A nanobody against a fungal BTB domain-containing protein

A lone tryptophan stood among the helical residues of the binding site on this target, a BTB domain-containing protein from Agaricales. An isoleucine, a phenylalanine and two methionines joined it in a nonpolar patch, bordered by loops bearing acidic side chains. Every structure and every verdict on binding here came from prediction, and none from measurement.

Target sequence: MIIGFKMQPAAAAQYQDGKCKVLLMRRNLDSLTLHCLAWPKMSPVPSTLVYRHPRFFFQDGNVIFMVEGTLFKVHKFFFQRDSPIFNSMFTLPPPNNDGPEGEVEDNPILLEGFKATDFERFLSILYPLNFLNCDLTTADEWTSVLAISSMWDFASLRLLAIDKLSHITAAVDRIVLGKRFDLPHWVTPAYFELCTRGEPLNQDEGEKLGMADVIKIGQIRHQIRYVTNLNRHEDTIVTLVKEMFS

Starting nanobody (VHH) sequence: QLQLVESGGGLVQAGGSLRLSCTASGFYIAAGWFRQGPGKEREFVASILTESGSTNYADSVKGRFTISRDNAKNTLYLQMNSLKSEDTAVYYCAAAVFVIKSRLKREEGYHYWGKGTRVTVSS

Numbering ran sequentially along each chain, not by an antibody scheme. In the starting model, binder V97, F98 and I100 lay on the nonpolar patch, which included target I85, F86, M89, M151 and the tryptophan, W152. Binder F27, I29 and E51 sat around target E112 and G113, while binder S102 and R103 met target E101. Each new design was made from, and compared with, the best so far, called the working design.

The first design carried I100→E + R106→L. Binder I100 had rested against target M89, E101 and I109, and binder R106 against target P95. Predicted affinity was far lower, and the nanobody could no longer be placed reliably. A carboxylate between nonpolar groups and beside another glutamate was a plausible cause, although the two mutations were not separated.

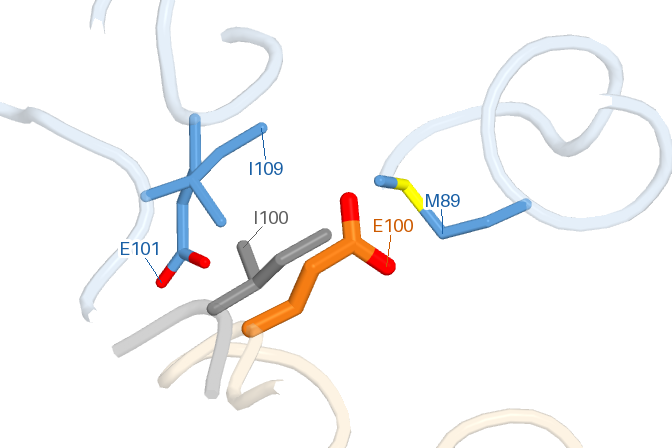
Binder I100→E beside target M89, E101 and I109, with the old side chain gray, the new one orange and target residues blue. Here and below, any dashes link polar atoms that lie close in one sampled model; only those that persist from model to model count as bonds in the text.

Next came K101→R, at a binder lysine that only grazed target N107. The design ranked about the same and was not kept. The arginine lay against target L110 and formed a salt bridge with target E112. Such exposed ion pairs often gain little over contact with water, which may explain the lack of benefit.

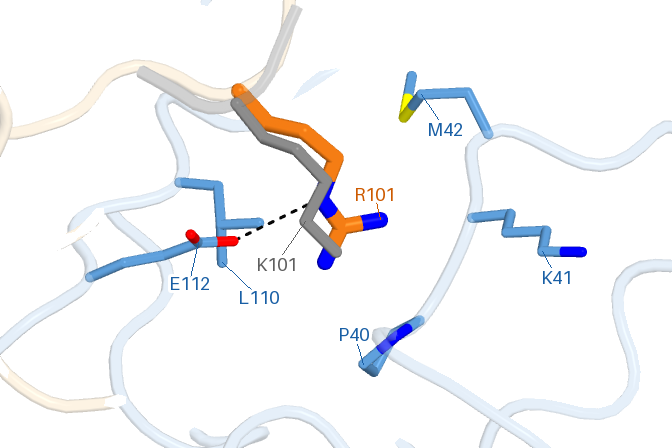
Binder K101→R with target P40, K41, M42, L110 and E112, the old binder laid onto the new pose.

E108→F replaced a binder glutamate that leaned on target L92. Computed binding went down sharply, leaving no trustworthy model of the complex. Phenylalanine would ordinarily suit a leucine neighbour, so the known contact did not explain the loss.

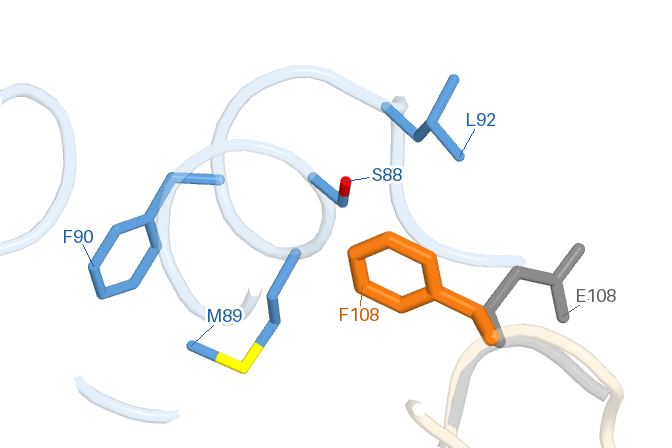
Binder E108→F near target S88, M89, F90 and L92.

S102→T added a methyl group to a binder serine that touched target E101 and hydrogen-bonded to it. Predicted affinity was essentially unchanged, and the serine stayed. Threonine preserved the hydrogen bond, though some packing was lost here and at binder V97 and V99. Either hydroxyl apparently served the glutamate adequately.

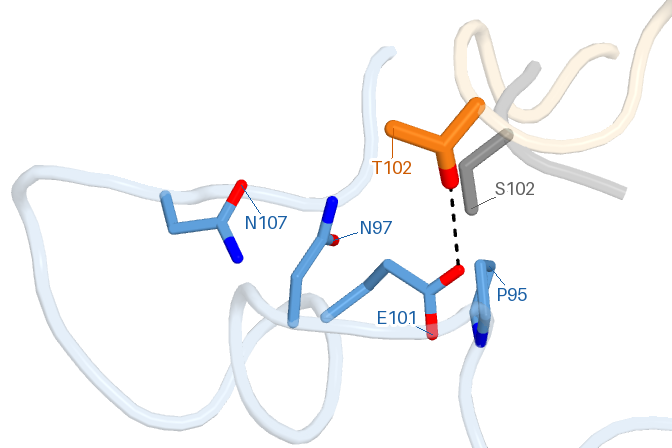
Binder S102→T among target P95, N97, E101 and N107.

In V99→W, the binder valine being replaced had lain against target L110, with a hydrogen bond joining their backbones. The mutation was predicted to impair binding, and the pose became uncertain. Tryptophan offers the same backbone groups as valine, so the likelier trouble was its bulk, or the loss of valine's preference for an extended chain.

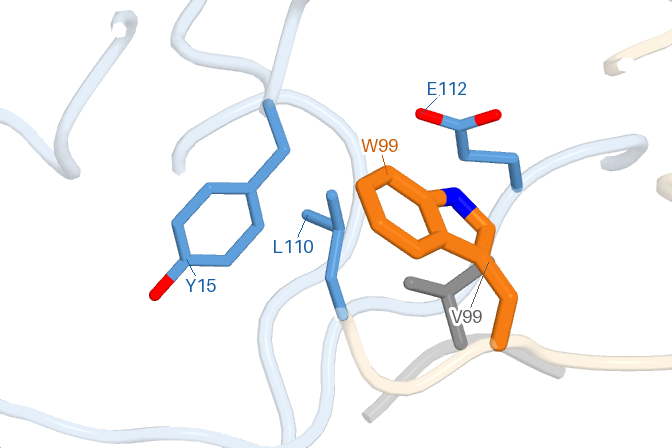
Binder V99→W with target Y15, L110 and E112.

L49→G removed a binder side chain that just brushed target E112. Computed binding held about level, so the starting sequence remained the working design. Glycine made no lasting contact with the target, and its tolerance suggested that the leucine had contributed little.

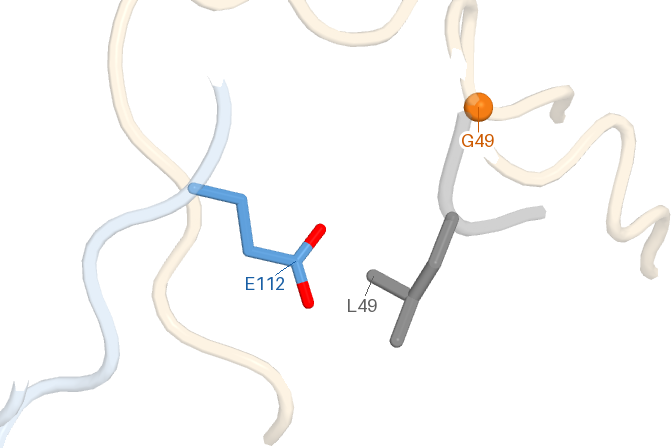
Binder L49→G opposite target E112.

I29→K + L49→K changed two nonpolar binder residues near target E112, which I29 had pressed against and L49 had scarcely reached. The modelled interface improved, and this became the working design. K49 formed a salt bridge with E112, while K29 hydrogen-bonded to the backbone of target G113 and lay along G113, F114 and M151. Binder E51 no longer crowded the like charge of E112, and binder F98 reached target W152, although binder V99 lost its hold on target L110. Lysines probably suited this acidic loop better than hydrocarbon did, but neither mutation could be credited alone.

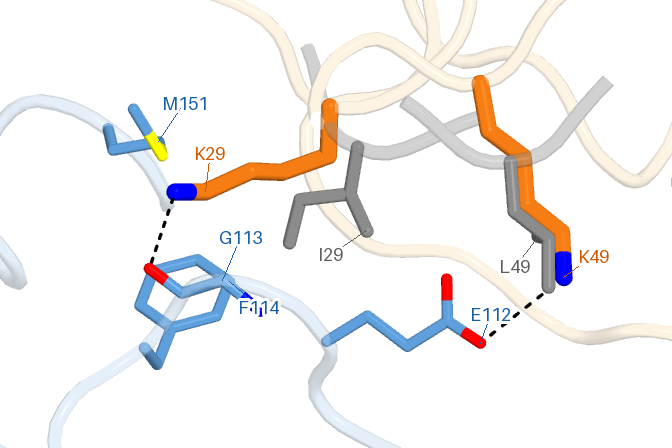
Binder I29→K + L49→K with target E112, G113, F114 and M151.

F98→Q altered a binder ring surrounded by target I85, F86, M89, L111, F114 and W152. The design ranked far worse and gave no dependable pose. Glutamine is smaller and its amide needs hydrogen-bond partners, so it probably made a poor filling for this oily pocket.

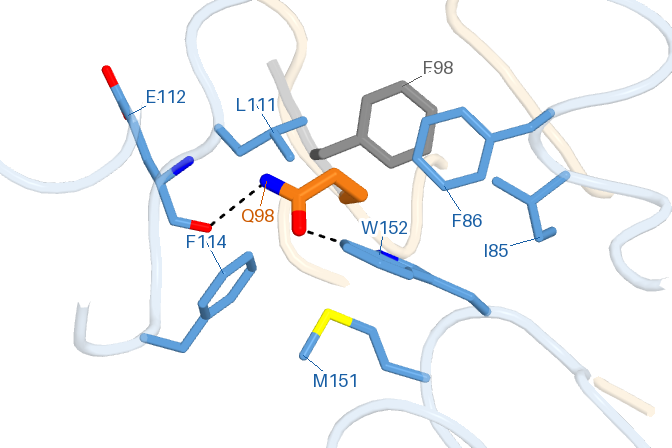
Binder F98→Q amid target I85, F86, L111, E112, F114, M151 and W152.

One position earlier, V97→N replaced a binder valine that nestled against target I85, M151 and W152 and hydrogen-bonded through its backbone to W152. Predicted affinity was lower. Asparagine traded those contacts for a hydrogen bond to the backbone of M151. Its neighbours also shifted: binder V99 engaged target E112, but binder K29 left target F114 and M151. The new bonds seemingly did not repay the lost nonpolar packing.

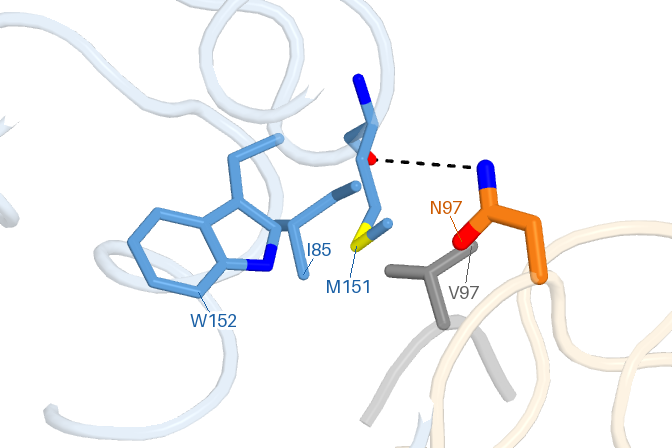
Binder V97→N against target I85, M151 and W152.

F98→L + R106→V changed both the binder ring in the nonpolar pocket and the binder arginine that touched target P95. The modelled interface deteriorated badly, to the point that no pose was reliable. Leucine is hydrophobic but smaller than phenylalanine and may have underfilled the pocket, though the loss of the arginine could also have mattered.

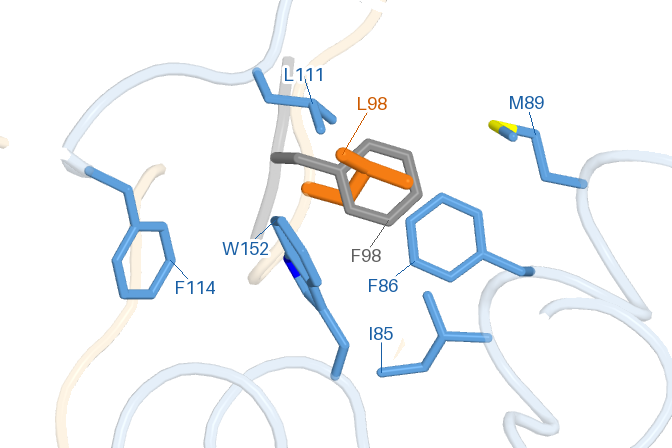
Binder F98→L within target I85, F86, M89, L111, F114 and W152.

E51→Y replaced a binder glutamate that, in the working design, hydrogen-bonded to the backbone of target G113. Computed binding went up, and the tyrosine was carried forward with both lysines. It lay over target E112 and G113 and hydrogen-bonded to E112. The likely advantage was a broad, neutral side chain covering the loop in place of a negative charge near an acidic residue.

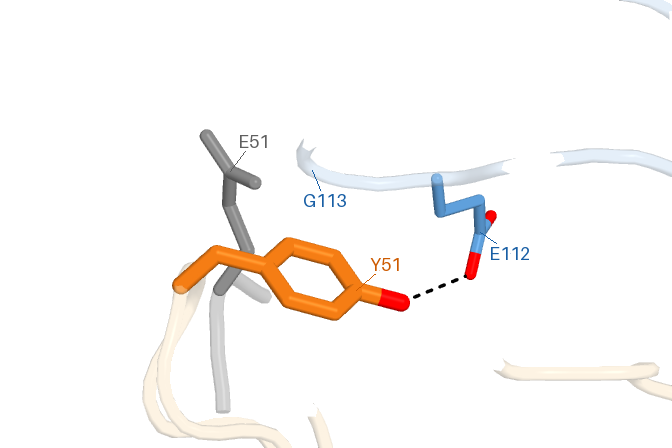
Binder E51→Y beside target E112 and G113.

K105→R exchanged one basic residue for another at a binder position with no persistent target contact. The ranking hardly moved, and the mutation was dropped. Arginine found no steady partner either, consistent with a position outside the interface.

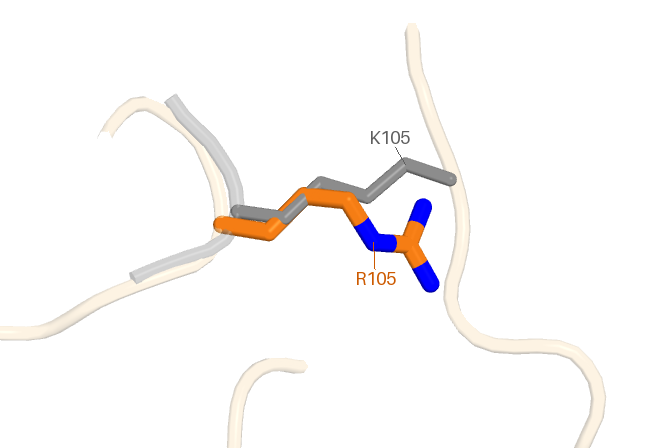
Binder K105→R, with no target residue close enough to be drawn.

F98→R returned to the binder phenylalanine enclosed by target I85, F86, M89, L111, F114 and W152. Predicted affinity was much lower, and no credible complex emerged. Burying a charge among nonpolar side chains is costly, which fitted the earlier glutamine result: this pocket appeared to reject polar groups.

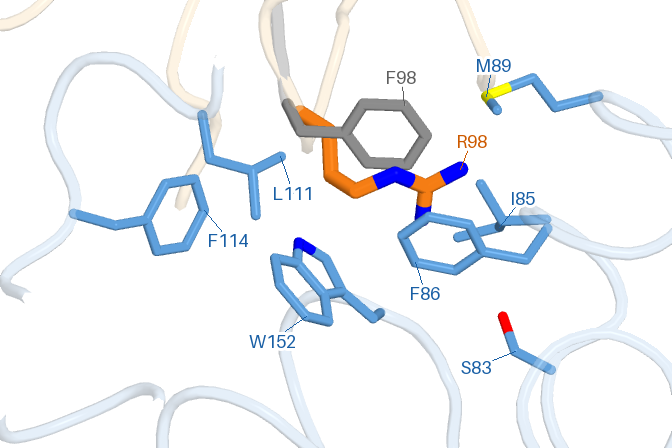
Binder F98→R laid onto the earlier design's pose, with target S83, I85, F86, M89, L111, F114 and W152.

R103→L replaced a binder arginine that formed a salt bridge with target E101. The mutation was predicted to improve binding and joined the working design. Leucine itself only skimmed target M89 and L92, but the backbones of binder K101 and S102 gained hydrogen bonds to target E101, and binder I100 shifted its packing from target E101 to I109. Meanwhile binder Y51 lost its hydrogen bond to target E112, and binder F98 lost contact with target F114. The benefit therefore seemed to come from the binder loop settling differently, more than from the leucine's own contacts.

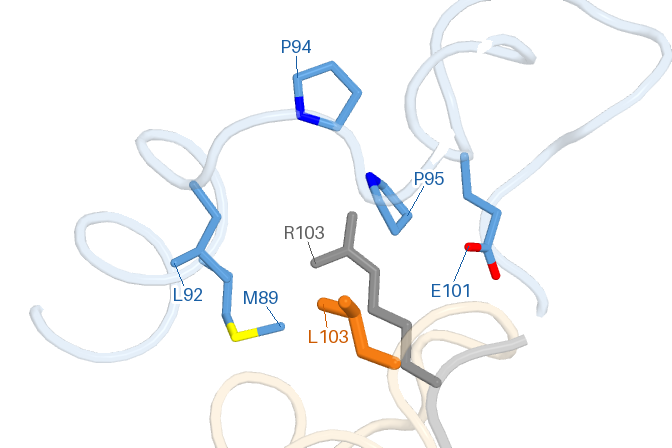
Binder R103→L near target M89, L92, P94, P95 and E101.

Y51→W + F98→W enlarged two binder aromatics. Y51 had covered target E112 and G113, and F98 had touched target I85, F86, M89 and W152. Computed binding went down steeply. W51 kept the same partners, and W98 even added target L111 and F114, but binder I100 lost target I109, and the backbone bonds from binder K101 and S102 to target E101 disappeared. An oversized ring in the pocket may have displaced the loop, although a cost from W51 could not be excluded.

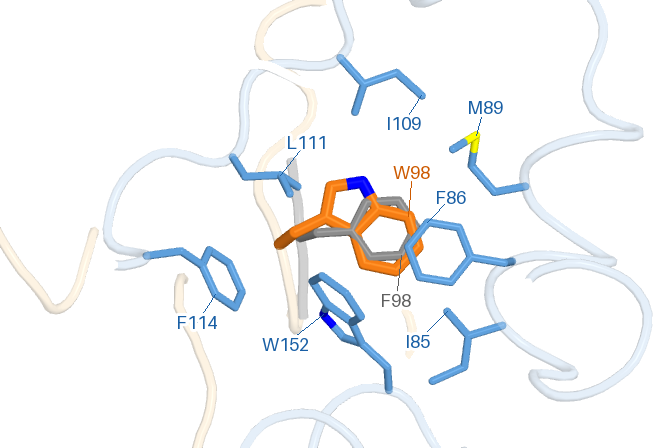
Binder F98→W among target I85, F86, M89, I109, L111, F114 and W152.

In S102→G + Y112→R, the binder serine had touched target P95 and bonded to target E101 through both side chain and backbone, while the binder tyrosine had rested on target I85. This design ranked far worse. G102 made no stable contact, and R112 formed a salt bridge with target D153. That ion pair apparently could not offset the lost hydrogen bonds and packing, but each mutation's share was unknown.

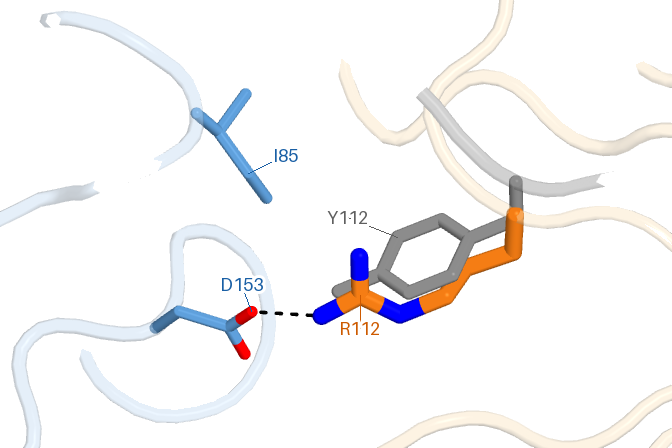
Binder Y112→R with target I85 and D153.

The best design overall carried I29→K + L49→K + E51→Y + R103→L. It ranked far better than the start, and its interface was predicted with confidence.

Final sequence: QLQLVESGGGLVQAGGSLRLSCTASGFYKAAGWFRQGPGKEREFVASIKTYSGSTNYADSVKGRFTISRDNAKNTLYLQMNSLKSEDTAVYYCAAAVFVIKSLLKREEGYHYWGKGTRVTVSS

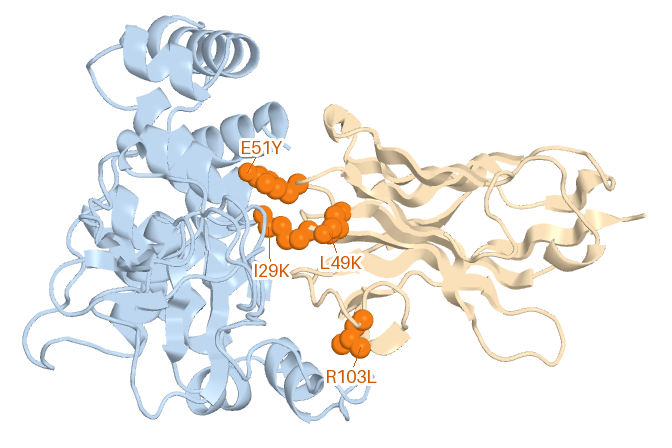
The whole final complex, with the target pale blue, the binder pale orange and side chains that differ from the start as orange spheres.

Taken together, the predictions favored a closely fitted nonpolar core: binder F98 among target I85, F86, M89 and W152, flanked by aliphatic V97 and I100, with binder H111 and Y112 also covering I85. Along target E112 to F114, they favored lysines at binder 29 and 49, tested as a pair, and a neutral aromatic, tyrosine, at 51. Target E101 was best met by the binder's backbone and a small hydroxyl side chain at 102, with leucine preferred to arginine at 103.

The predictions argued against polar or charged residues at binder 98, asparagine at 97, and bulky aromatics in place of V99 or E108. Resizing F98, placing an acid at 100, and replacing S102, R106 or Y112 also looked risky, apart from threonine at 102, though those losses came only from paired mutations. A new salt bridge alone was no assurance of higher predicted affinity.